Student: The target is a thiamine-binding protein domain-containing protein from the PVC group.

Target sequence: MIIQAEVSFYPLRTEAVGIEVNRFLTSLRQSGLQVQTGSMSSRITGELAEVFAALTDAFSEVAVHSEGVLVVKASNACPPAGD

Starting antibody Fv, numbered sequentially along each chain: VH: QVQLVQSGAEVKKPGSSVKVSCKASGGDFTSYNLGWVRQAPGQGLEWVGSVNTFTGRPNYARKFQGRVTITADKSSNIAYMELTSLRFEDTAVYYCARYEQIINEEEQKYYQGPMAVWGQGTTVTVSS VL: QSALTQPPSASGSPGQSVTISCTGTYNDIGYNNYVSWYQQHAGKVPKLMIFEVSKRPSGVPDRFSGSKSGNTASLTVSGLQAEDEADYYCSSRISSSRKYVFGGGTKLTVL

Folding the sequences together gives this model.
Amino acid sequence: MIIQAEVSFYPLRTEAVGIEVNRFLTSLRQSGLQVQTGSMSSRITGELAEVFAALTDAFSEVAVHSEGVLVVKASNACPPAGD
Amino acid sequence: QVQLVQSGAEVKKPGSSVKVSCKASGGDFTSYNLGWVRQAPGQGLEWVGSVNTFTGRPNYARKFQGRVTITADKSSNIAYMELTSLRFEDTAVYYCARYEQIINEEEQKYYQGPMAVWGQGTTVTVSS
Amino acid sequence: QSALTQPPSASGSPGQSVTISCTGTYNDIGYNNYVSWYQQHAGKVPKLMIFEVSKRPSGVPDRFSGSKSGNTASLTVSGLQAEDEADYYCSSRISSSRKYVFGGGTKLTVL
Repeated sequence: MIIQAEVSFYPLRTEAVGIEVNRFLTSLRQSGLQVQTGSMSSRITGELAEVFAALTDAFSEVAVHSEGVLVVKASNACPPAGD
Repeated sequence: QVQLVQSGAEVKKPGSSVKVSCKASGGDFTSYNLGWVRQAPGQGLEWVGSVNTFTGRPNYARKFQGRVTITADKSSNIAYMELTSLRFEDTAVYYCARYEQIINEEEQKYYQGPMAVWGQGTTVTVSS
Repeated sequence: QSALTQPPSASGSPGQSVTISCTGTYNDIGYNNYVSWYQQHAGKVPKLMIFEVSKRPSGVPDRFSGSKSGNTASLTVSGLQAEDEADYYCSSRISSSRKYVFGGGTKLTVL
């Protein structure tokens, strides 16, 4: 099942916000899935299990260093054309 | 620059297992993913699977699911491919290769690209 | 058995142009999947010649070009030279699953 997910990661109680966001994005970008980075969020498209595996890995990577909030909006409706 | 050096040739009996290694040098091992491709004698290239060298997460071709295990050891910069329950048709040269990370700056898209750097190959022969 | 279909062979004389096709399904080629082409001389490892449908890595001559229309990708070798005699494989990256598929290969003979 192909899904699209819009994701945002918000580090908490740290002055190193940019470093932790970049650590999350670096892990996500190496997942092998296509990642499109926007100004406020990132978009990922792929098989359901593959998308959530990539999110699990990216969150786990930052959780070693900081607390944070991961927000995920996932849909199986109307996959984007021409991606 | 990245170089990939693979372990030597193996001769195996049907039903046994083989584990091929791929040592990476000349770069940051965890900054790129590795794939495995095989080629049976006189035949074409066949994708076996890949591993995320940063997380250790593998991805397998459906044909090999259940028989293949692909791993990465960050401490030694070595990736491994293990194939179990060997059959005669598993006789092939097995290549490891490095994926390129592609950035499309116009669309701010990041994705895994082609295999640009290849190991020398490891011949695995399955015979009785 | 290959997910992508290539002609088993192609040939041309020195100086001519040859086009090798690579046909798959909409999900394998026709969707916005990137196609790559690999050259393999006998006894050698594969070498990347084209990626992202039509881009050449540094060091690949511009007489190698790639294109895609519908469910078919094409590699064109112009100004054919003796050293172009090799096997050529297309490959598609399936963007949704991180999986790769290869064509069956085309043996290019320079006459």

All structures and binding effects here are predicted rather than measured.

What's the likely effect of VL N32K?

Tutor: Likely no real change in binding. In CDR-L1, Asn32 rests against the target's last residues, Gly82 and Asp83. Lysine keeps only the Gly82 contact, and VH Lys109 loses its salt bridge to Asp83, which suggests that this end of the target contributes little. Asparagine stays.

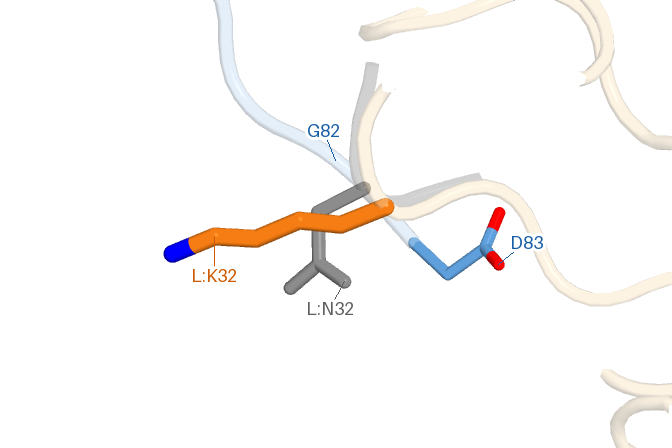
VL N32K beside target Gly82 and Asp83, with the old side chain gray, the new one orange and target residues blue. The close-ups each come from a single predicted structure, whose polar contacts are dashed; some don't hold up in repeat predictions, and the text doesn't count them.

Student: Does VL R98Y reduce binding to the target?

Tutor: No, predicted binding holds. Arg98 in CDR-L3 hydrogen-bonds to the backbone of target Ser31, lies against Gly32 and Leu33, and forms a salt bridge with Glu50. Tyrosine retains only the packing, while VL Tyr34 gains a hydrogen bond to target Gln34. The charge pair seems dispensable, but the swap isn't kept.

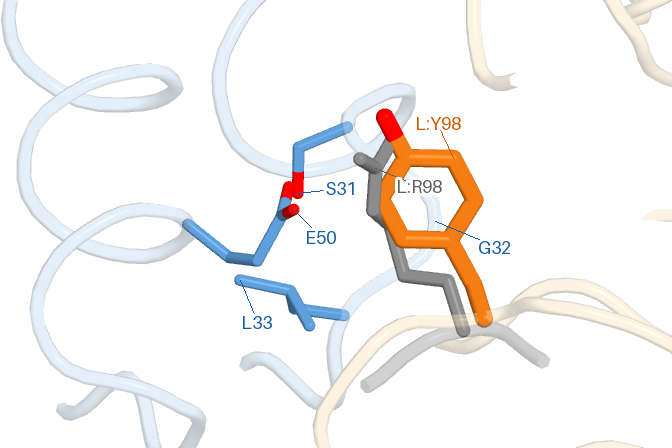
VL R98Y with target Ser31, Gly32, Leu33 and Glu50.

Student: Is VH Y110K likely to be harmful to binding?

Tutor: Yes, likely very harmful. Tyr110 in CDR-H3 leans on target Arg29 and makes a backbone-to-backbone hydrogen bond with Val35, in a target strand. The mutant can't be placed reliably, so its contacts are unknown. Replacing a broad ring with a positive charge beside an arginine may be the problem.

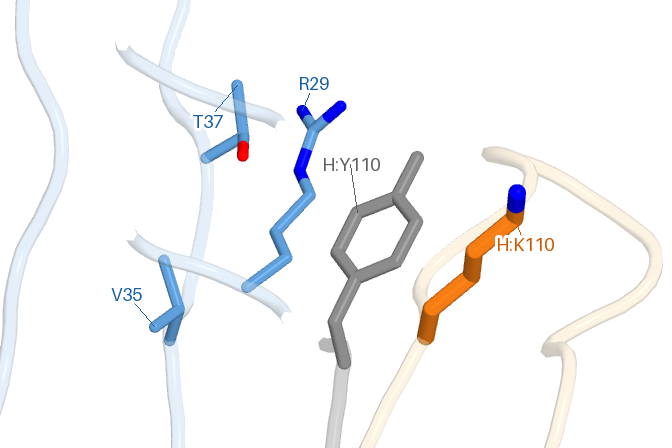
VH Y110K laid onto the parent sequence's pose, with target Arg29, Val35 and Thr37.

Student: What's the likely effect of VH Y110E?

Tutor: Likely a loss in binding. Glutamate keeps the backbone bond to target Val35, still touches Arg29 and even forms a salt bridge with it. Elsewhere, VL Ser96 gains packing against target Glu47, and VH Lys109 loses its bridge to target Asp83. A complementary charge apparently can't replace the ring, perhaps because glutamate is costly to strip of water.

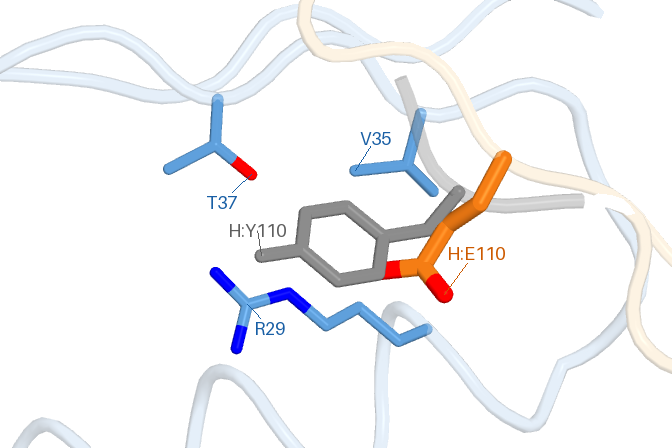
VH Y110E with target Arg29, Val35 and Thr37.

Student: Does VH S31Y reduce binding to the target?

Tutor: Yes, it's predicted to reduce it. Ser31 in CDR-H1 only grazes target Gln30, and the much larger tyrosine does no more. VH Lys109 also loses contact with target Gln34, but the local contacts don't explain the drop.

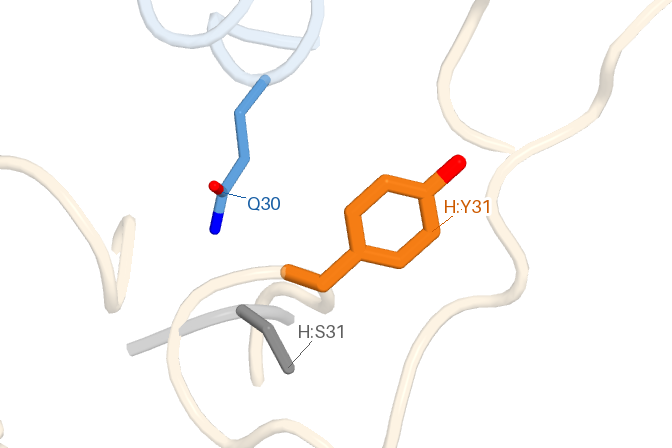
VH S31Y near target Gln30.

Student: Is VL R98H likely to be harmful to binding?

Tutor: No, likely beneficial, and this mutant becomes the parent sequence. Histidine sits against target Gly32 and Glu50, giving up arginine's salt bridge, its Ser31 hydrogen bond and its Leu33 contact. VL Tyr31 now reaches target Ala81, and VL Tyr34 bonds to target Gln34. That bond also appears with R98Y, so it probably isn't enough alone. A compact ring may fit this target loop better than either larger side chain.

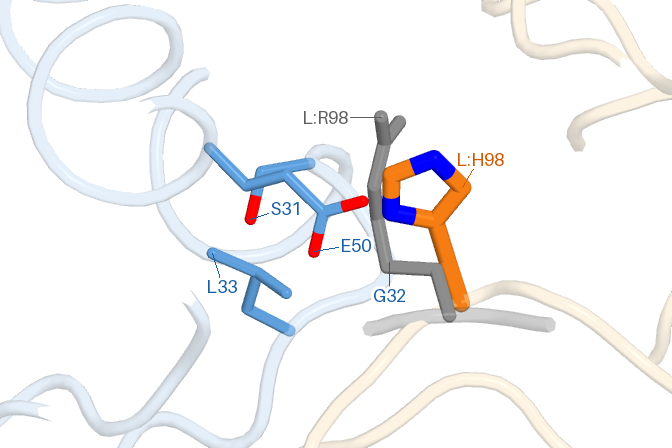
VL R98H with target Ser31, Gly32, Leu33 and Glu50.

Student: What's the likely effect of VH Y110M?

Tutor: Likely a large loss in binding. Where tyrosine engages target Arg29 and Val35, the methionine mutant yields no dependable bound structure. Methionine is uncharged, so repulsion can't account for every loss here. The flat aromatic face, which can stack against arginine, may matter more than hydrophobicity alone.

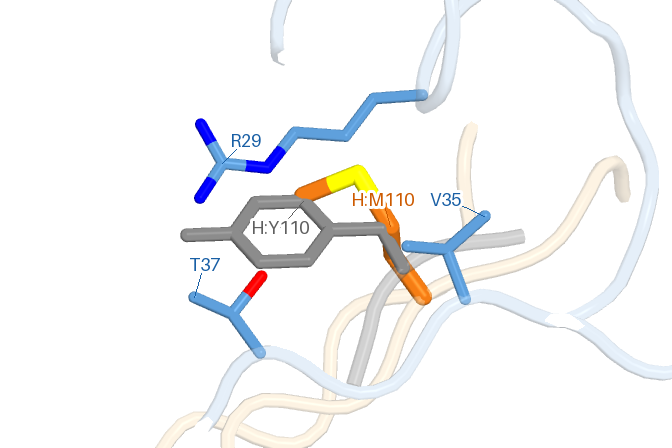
VH Y110M with target Arg29, Val35 and Thr37.

Student: Does VL I94A reduce binding to the target?

Tutor: No, modelled binding holds. Neither isoleucine nor alanine at this CDR-L3 position touches the target consistently. New contacts appear elsewhere, VH Phe54 with target Thr26 and VL Ser96 with target Gly46, without evident benefit. The parent sequence keeps isoleucine.

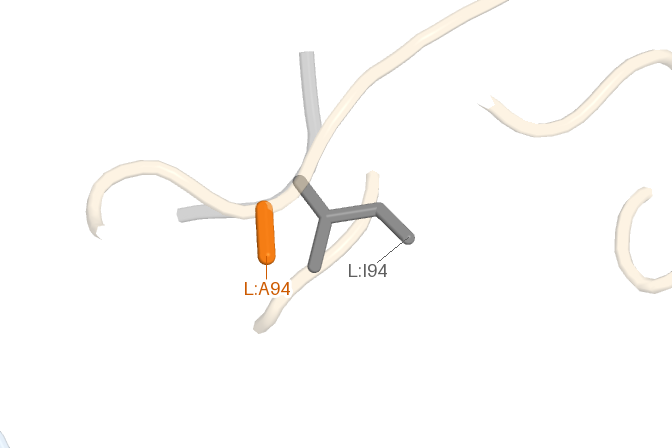
VL I94A, with no target residue near enough to show.

Student: Is VL Y31A likely to be harmful to binding?

Tutor: No, likely neutral. Tyr31 in CDR-L1 covers target Ala81 and Gly82, whereas alanine hardly reaches Gly82. VH Phe54 loses target Ser27, and VL Tyr34 loses its bond to target Gln34. In exchange, VL Asn32 meets Gly82, and both it and VH Lys109 hydrogen-bond to the backbone of target Asp83. These shifts may cancel out, and tyrosine stays.

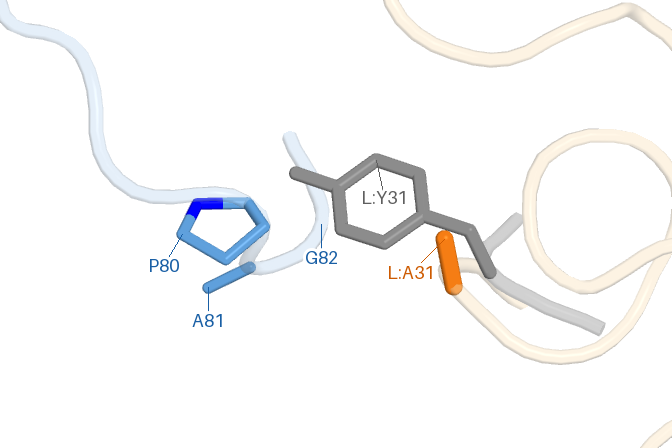
VL Y31A with target Pro80, Ala81 and Gly82.

Student: What's the likely effect of VH N59Y?

Tutor: Likely no real change. Asn59 in CDR-H2 brushes target Glu50, and tyrosine brushes target Ser31 instead. VL His98 gains hydrogen bonds to Glu50, while VL Ser96 loses target Ile2. The added ring finds little to rest on, and the swap isn't carried forward.

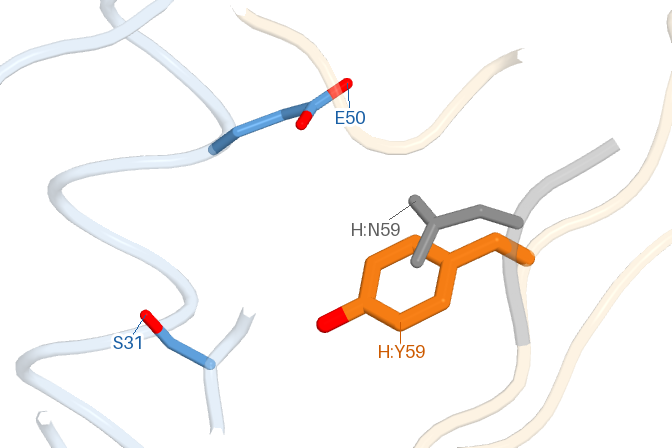
VH N59Y with target Ser31 and Glu50.

Student: Does VH Y110S reduce binding to the target?

Tutor: Yes, it's expected to reduce it. Serine preserves the backbone hydrogen bond to target Val35 but loses the packing against Arg29. Since no other contact changes, this is good reason to infer that the tyrosine side chain adds something beyond the backbone pairing.

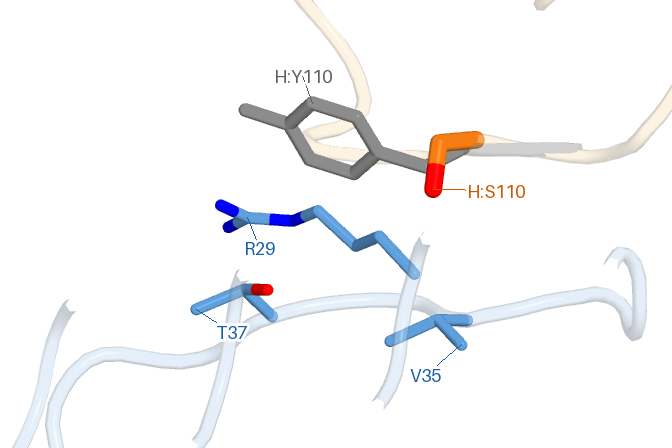
VH Y110S with target Arg29, Val35 and Thr37.

Student: Is VH R57F likely to be harmful to binding?

Tutor: Yes, likely severely so. Arg57 in CDR-H2 lies against Ala53 in a target helix and forms a salt bridge with target Asp57. Phenylalanine has no charge to offer that acid, and the mutant has no trustworthy placement. The missing bridge is a plausible cause, though the ring's shape could also be at fault.

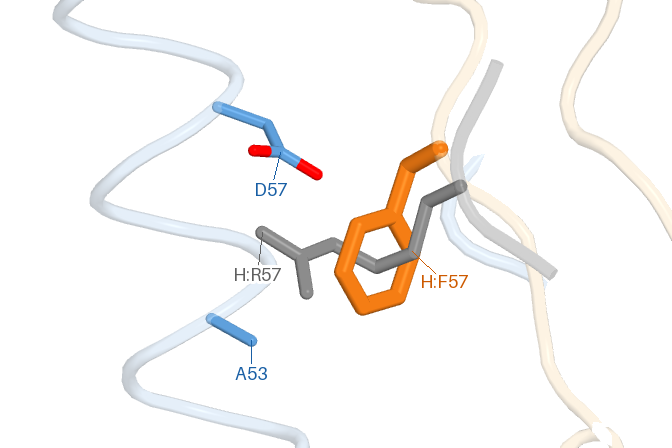
VH R57F with target Ala53 and Asp57.

Student: What's the likely effect of VH Y32F?

Tutor: Likely little change in binding. This CDR-H1 ring only skims target Gln30, with or without its hydroxyl, so that group seems to do little at the interface. The parent sequence is unchanged.

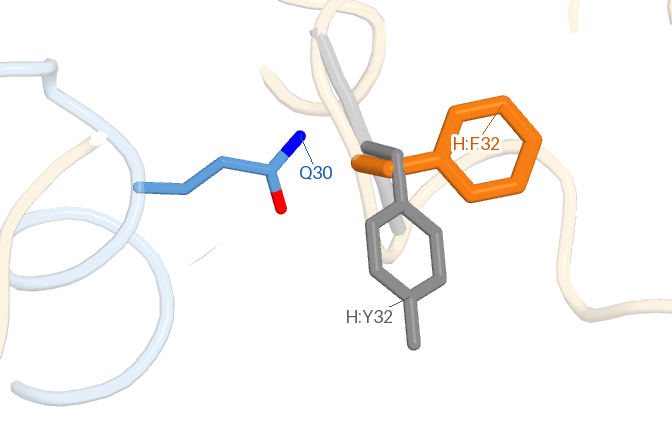
VH Y32F near target Gln30.

Student: Does VH S31R reduce binding to the target?

Tutor: No, computed binding holds, and serine stays. Arginine, like serine, makes only glancing contact with target Gln30. Because this long side chain is tolerated, size alone is unlikely to explain the loss with tyrosine. Flexibility may make the difference.

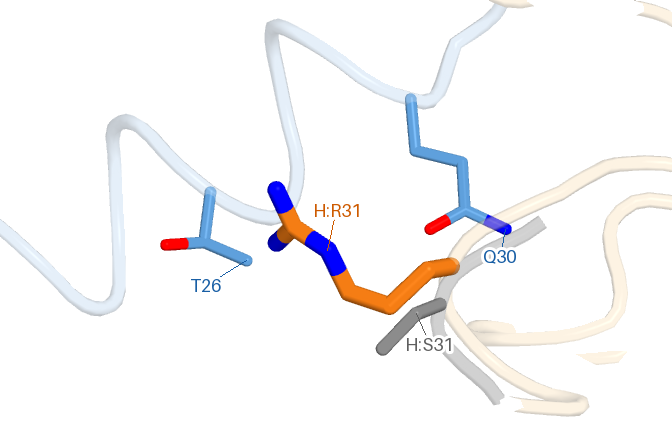
VH S31R with target Thr26 and Gln30.

Student: Is VL S97T likely to be harmful to binding?

Tutor: No, likely highly beneficial, and it joins VL R98H in the parent sequence. Ser97 in CDR-L3 scarcely meets target Leu33 and Glu50, whereas threonine settles against Glu47 in a target strand. Neighbouring VL Ser96 gains packing with target Gly46, although VL Tyr34 loses its bond to target Gln34. Threonine keeps the hydroxyl and adds a methyl branch, which may both supply contact surface and steady the loop along the strand.

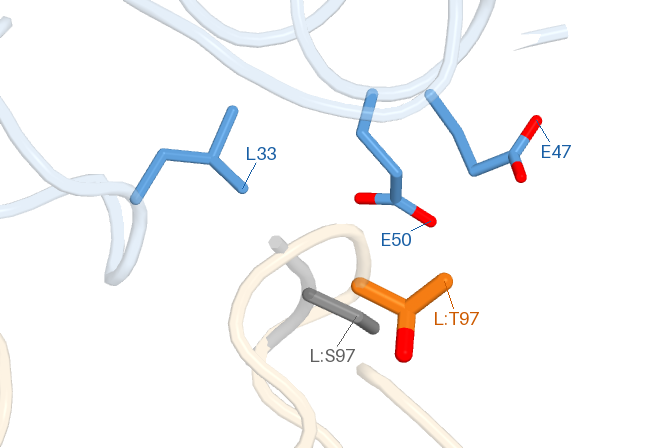
VL S97T with target Leu33, Glu47 and Glu50.

Student: What's the likely effect of VH F54L?

Tutor: Likely a gain in binding, so the swap enters the parent sequence. Before it, Phe54 in CDR-H2 rests on target Glu61. Leucine rests on target Ser27 instead. A smaller, branched hydrophobic group may suit this helical surface better than an aromatic ring beside a carboxylate.

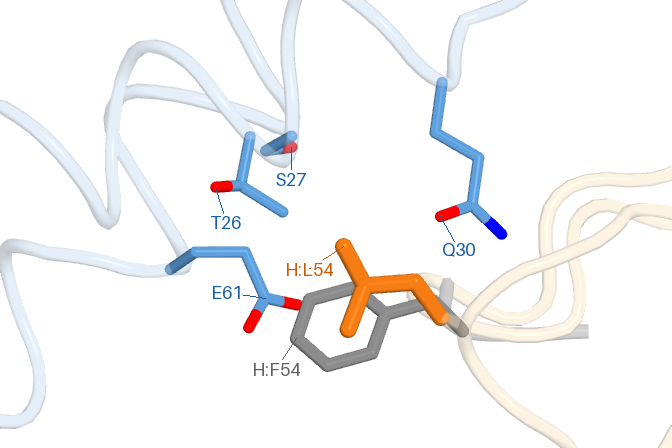
VH F54L with target Thr26, Ser27, Gln30 and Glu61.

Student: Does VH Y32W reduce binding to the target?

Tutor: No, binding is predicted to hold. Tryptophan stays at the fringe of target Gln30, as tyrosine and phenylalanine do. The position seems indifferent to which of these rings it carries, and tyrosine remains.

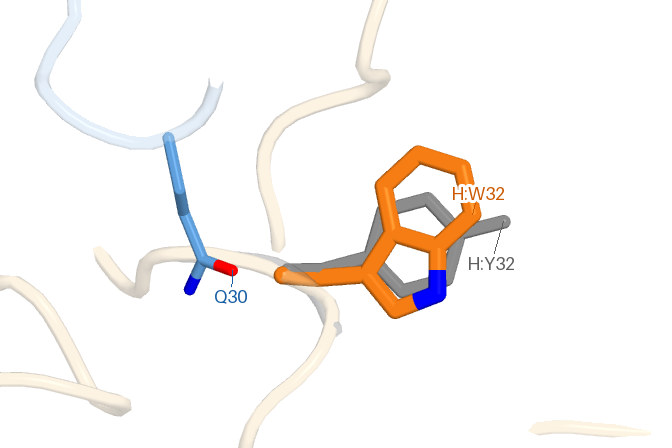
VH Y32W near target Gln30.

Student: Is VL I29V likely to be harmful to binding?

Tutor: No, likely neutral. Ile29 in CDR-L1 has no lasting contact with the target, and neither does valine, which is one carbon smaller. The swap isn't adopted.

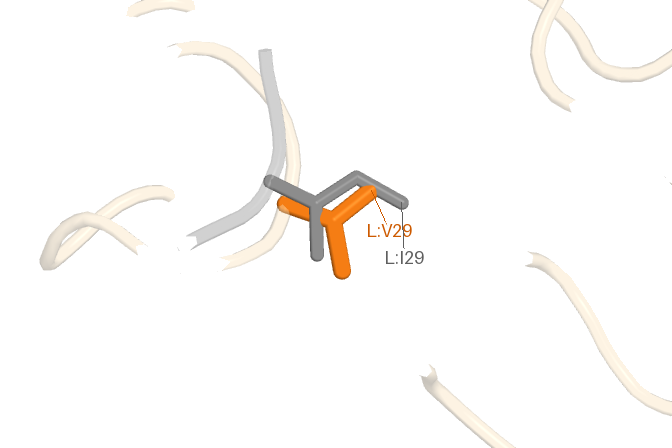
VL I29V, with no target residue near enough to show.

Student: Which design comes out best overall?

Tutor: The one combining VL R98H, VL S97T and VH F54L. It is predicted to bind far better than the starting antibody, and its interface is modelled with confidence.

Its sequence: VH: QVQLVQSGAEVKKPGSSVKVSCKASGGDFTSYNLGWVRQAPGQGLEWVGSVNTLTGRPNYARKFQGRVTITADKSSNIAYMELTSLRFEDTAVYYCARYEQIINEEEQKYYQGPMAVWGQGTTVTVSS VL: QSALTQPPSASGSPGQSVTISCTGTYNDIGYNNYVSWYQQHAGKVPKLMIFEVSKRPSGVPDRFSGSKSGNTASLTVSGLQAEDEADYYCSSRISSTHKYVFGGGTKLTVL

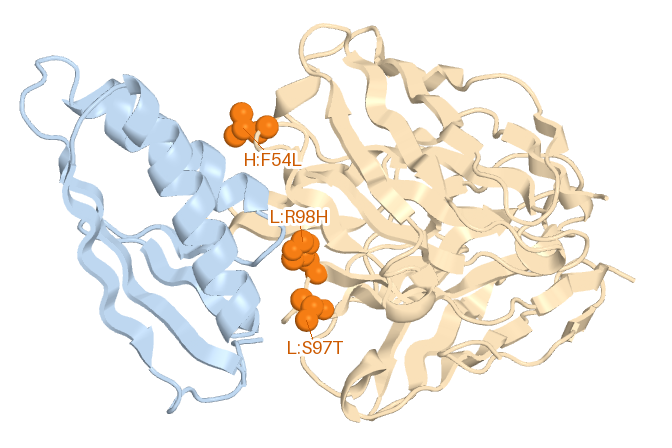
The whole final complex, with the target pale blue, the binder pale orange and side chains that differ from the start as orange spheres.

Student: What does this target want from a binder?

Tutor: The predictions favor keeping tyrosine at VH 110, with its ring against target Arg29 and its backbone paired with Val35, and arginine at VH 57 opposite target Asp57. They also favor compact side chains at three contact sites: threonine at VL 97 against target Glu47, histidine at VL 98 against the target's Gly32 and Leu33 loop, and leucine at VH 54 against target Ser27.

In the modelled interface, VH Thr30, Asn33, Asn52 and Thr53 also hydrogen-bond to target Gln30, while the backbones of VH Gln108 and VL Ser96 pair with target Thr37 and Glu47, respectively. No swap tests those binder positions, so their side-chain preferences remain open.

The predictions argue against lysine, methionine, glutamate or serine at VH 110, phenylalanine at VH 57 and tyrosine at VH 31. Extra bulk at the rim brings no expected gain, and a new salt bridge is no guarantee of one.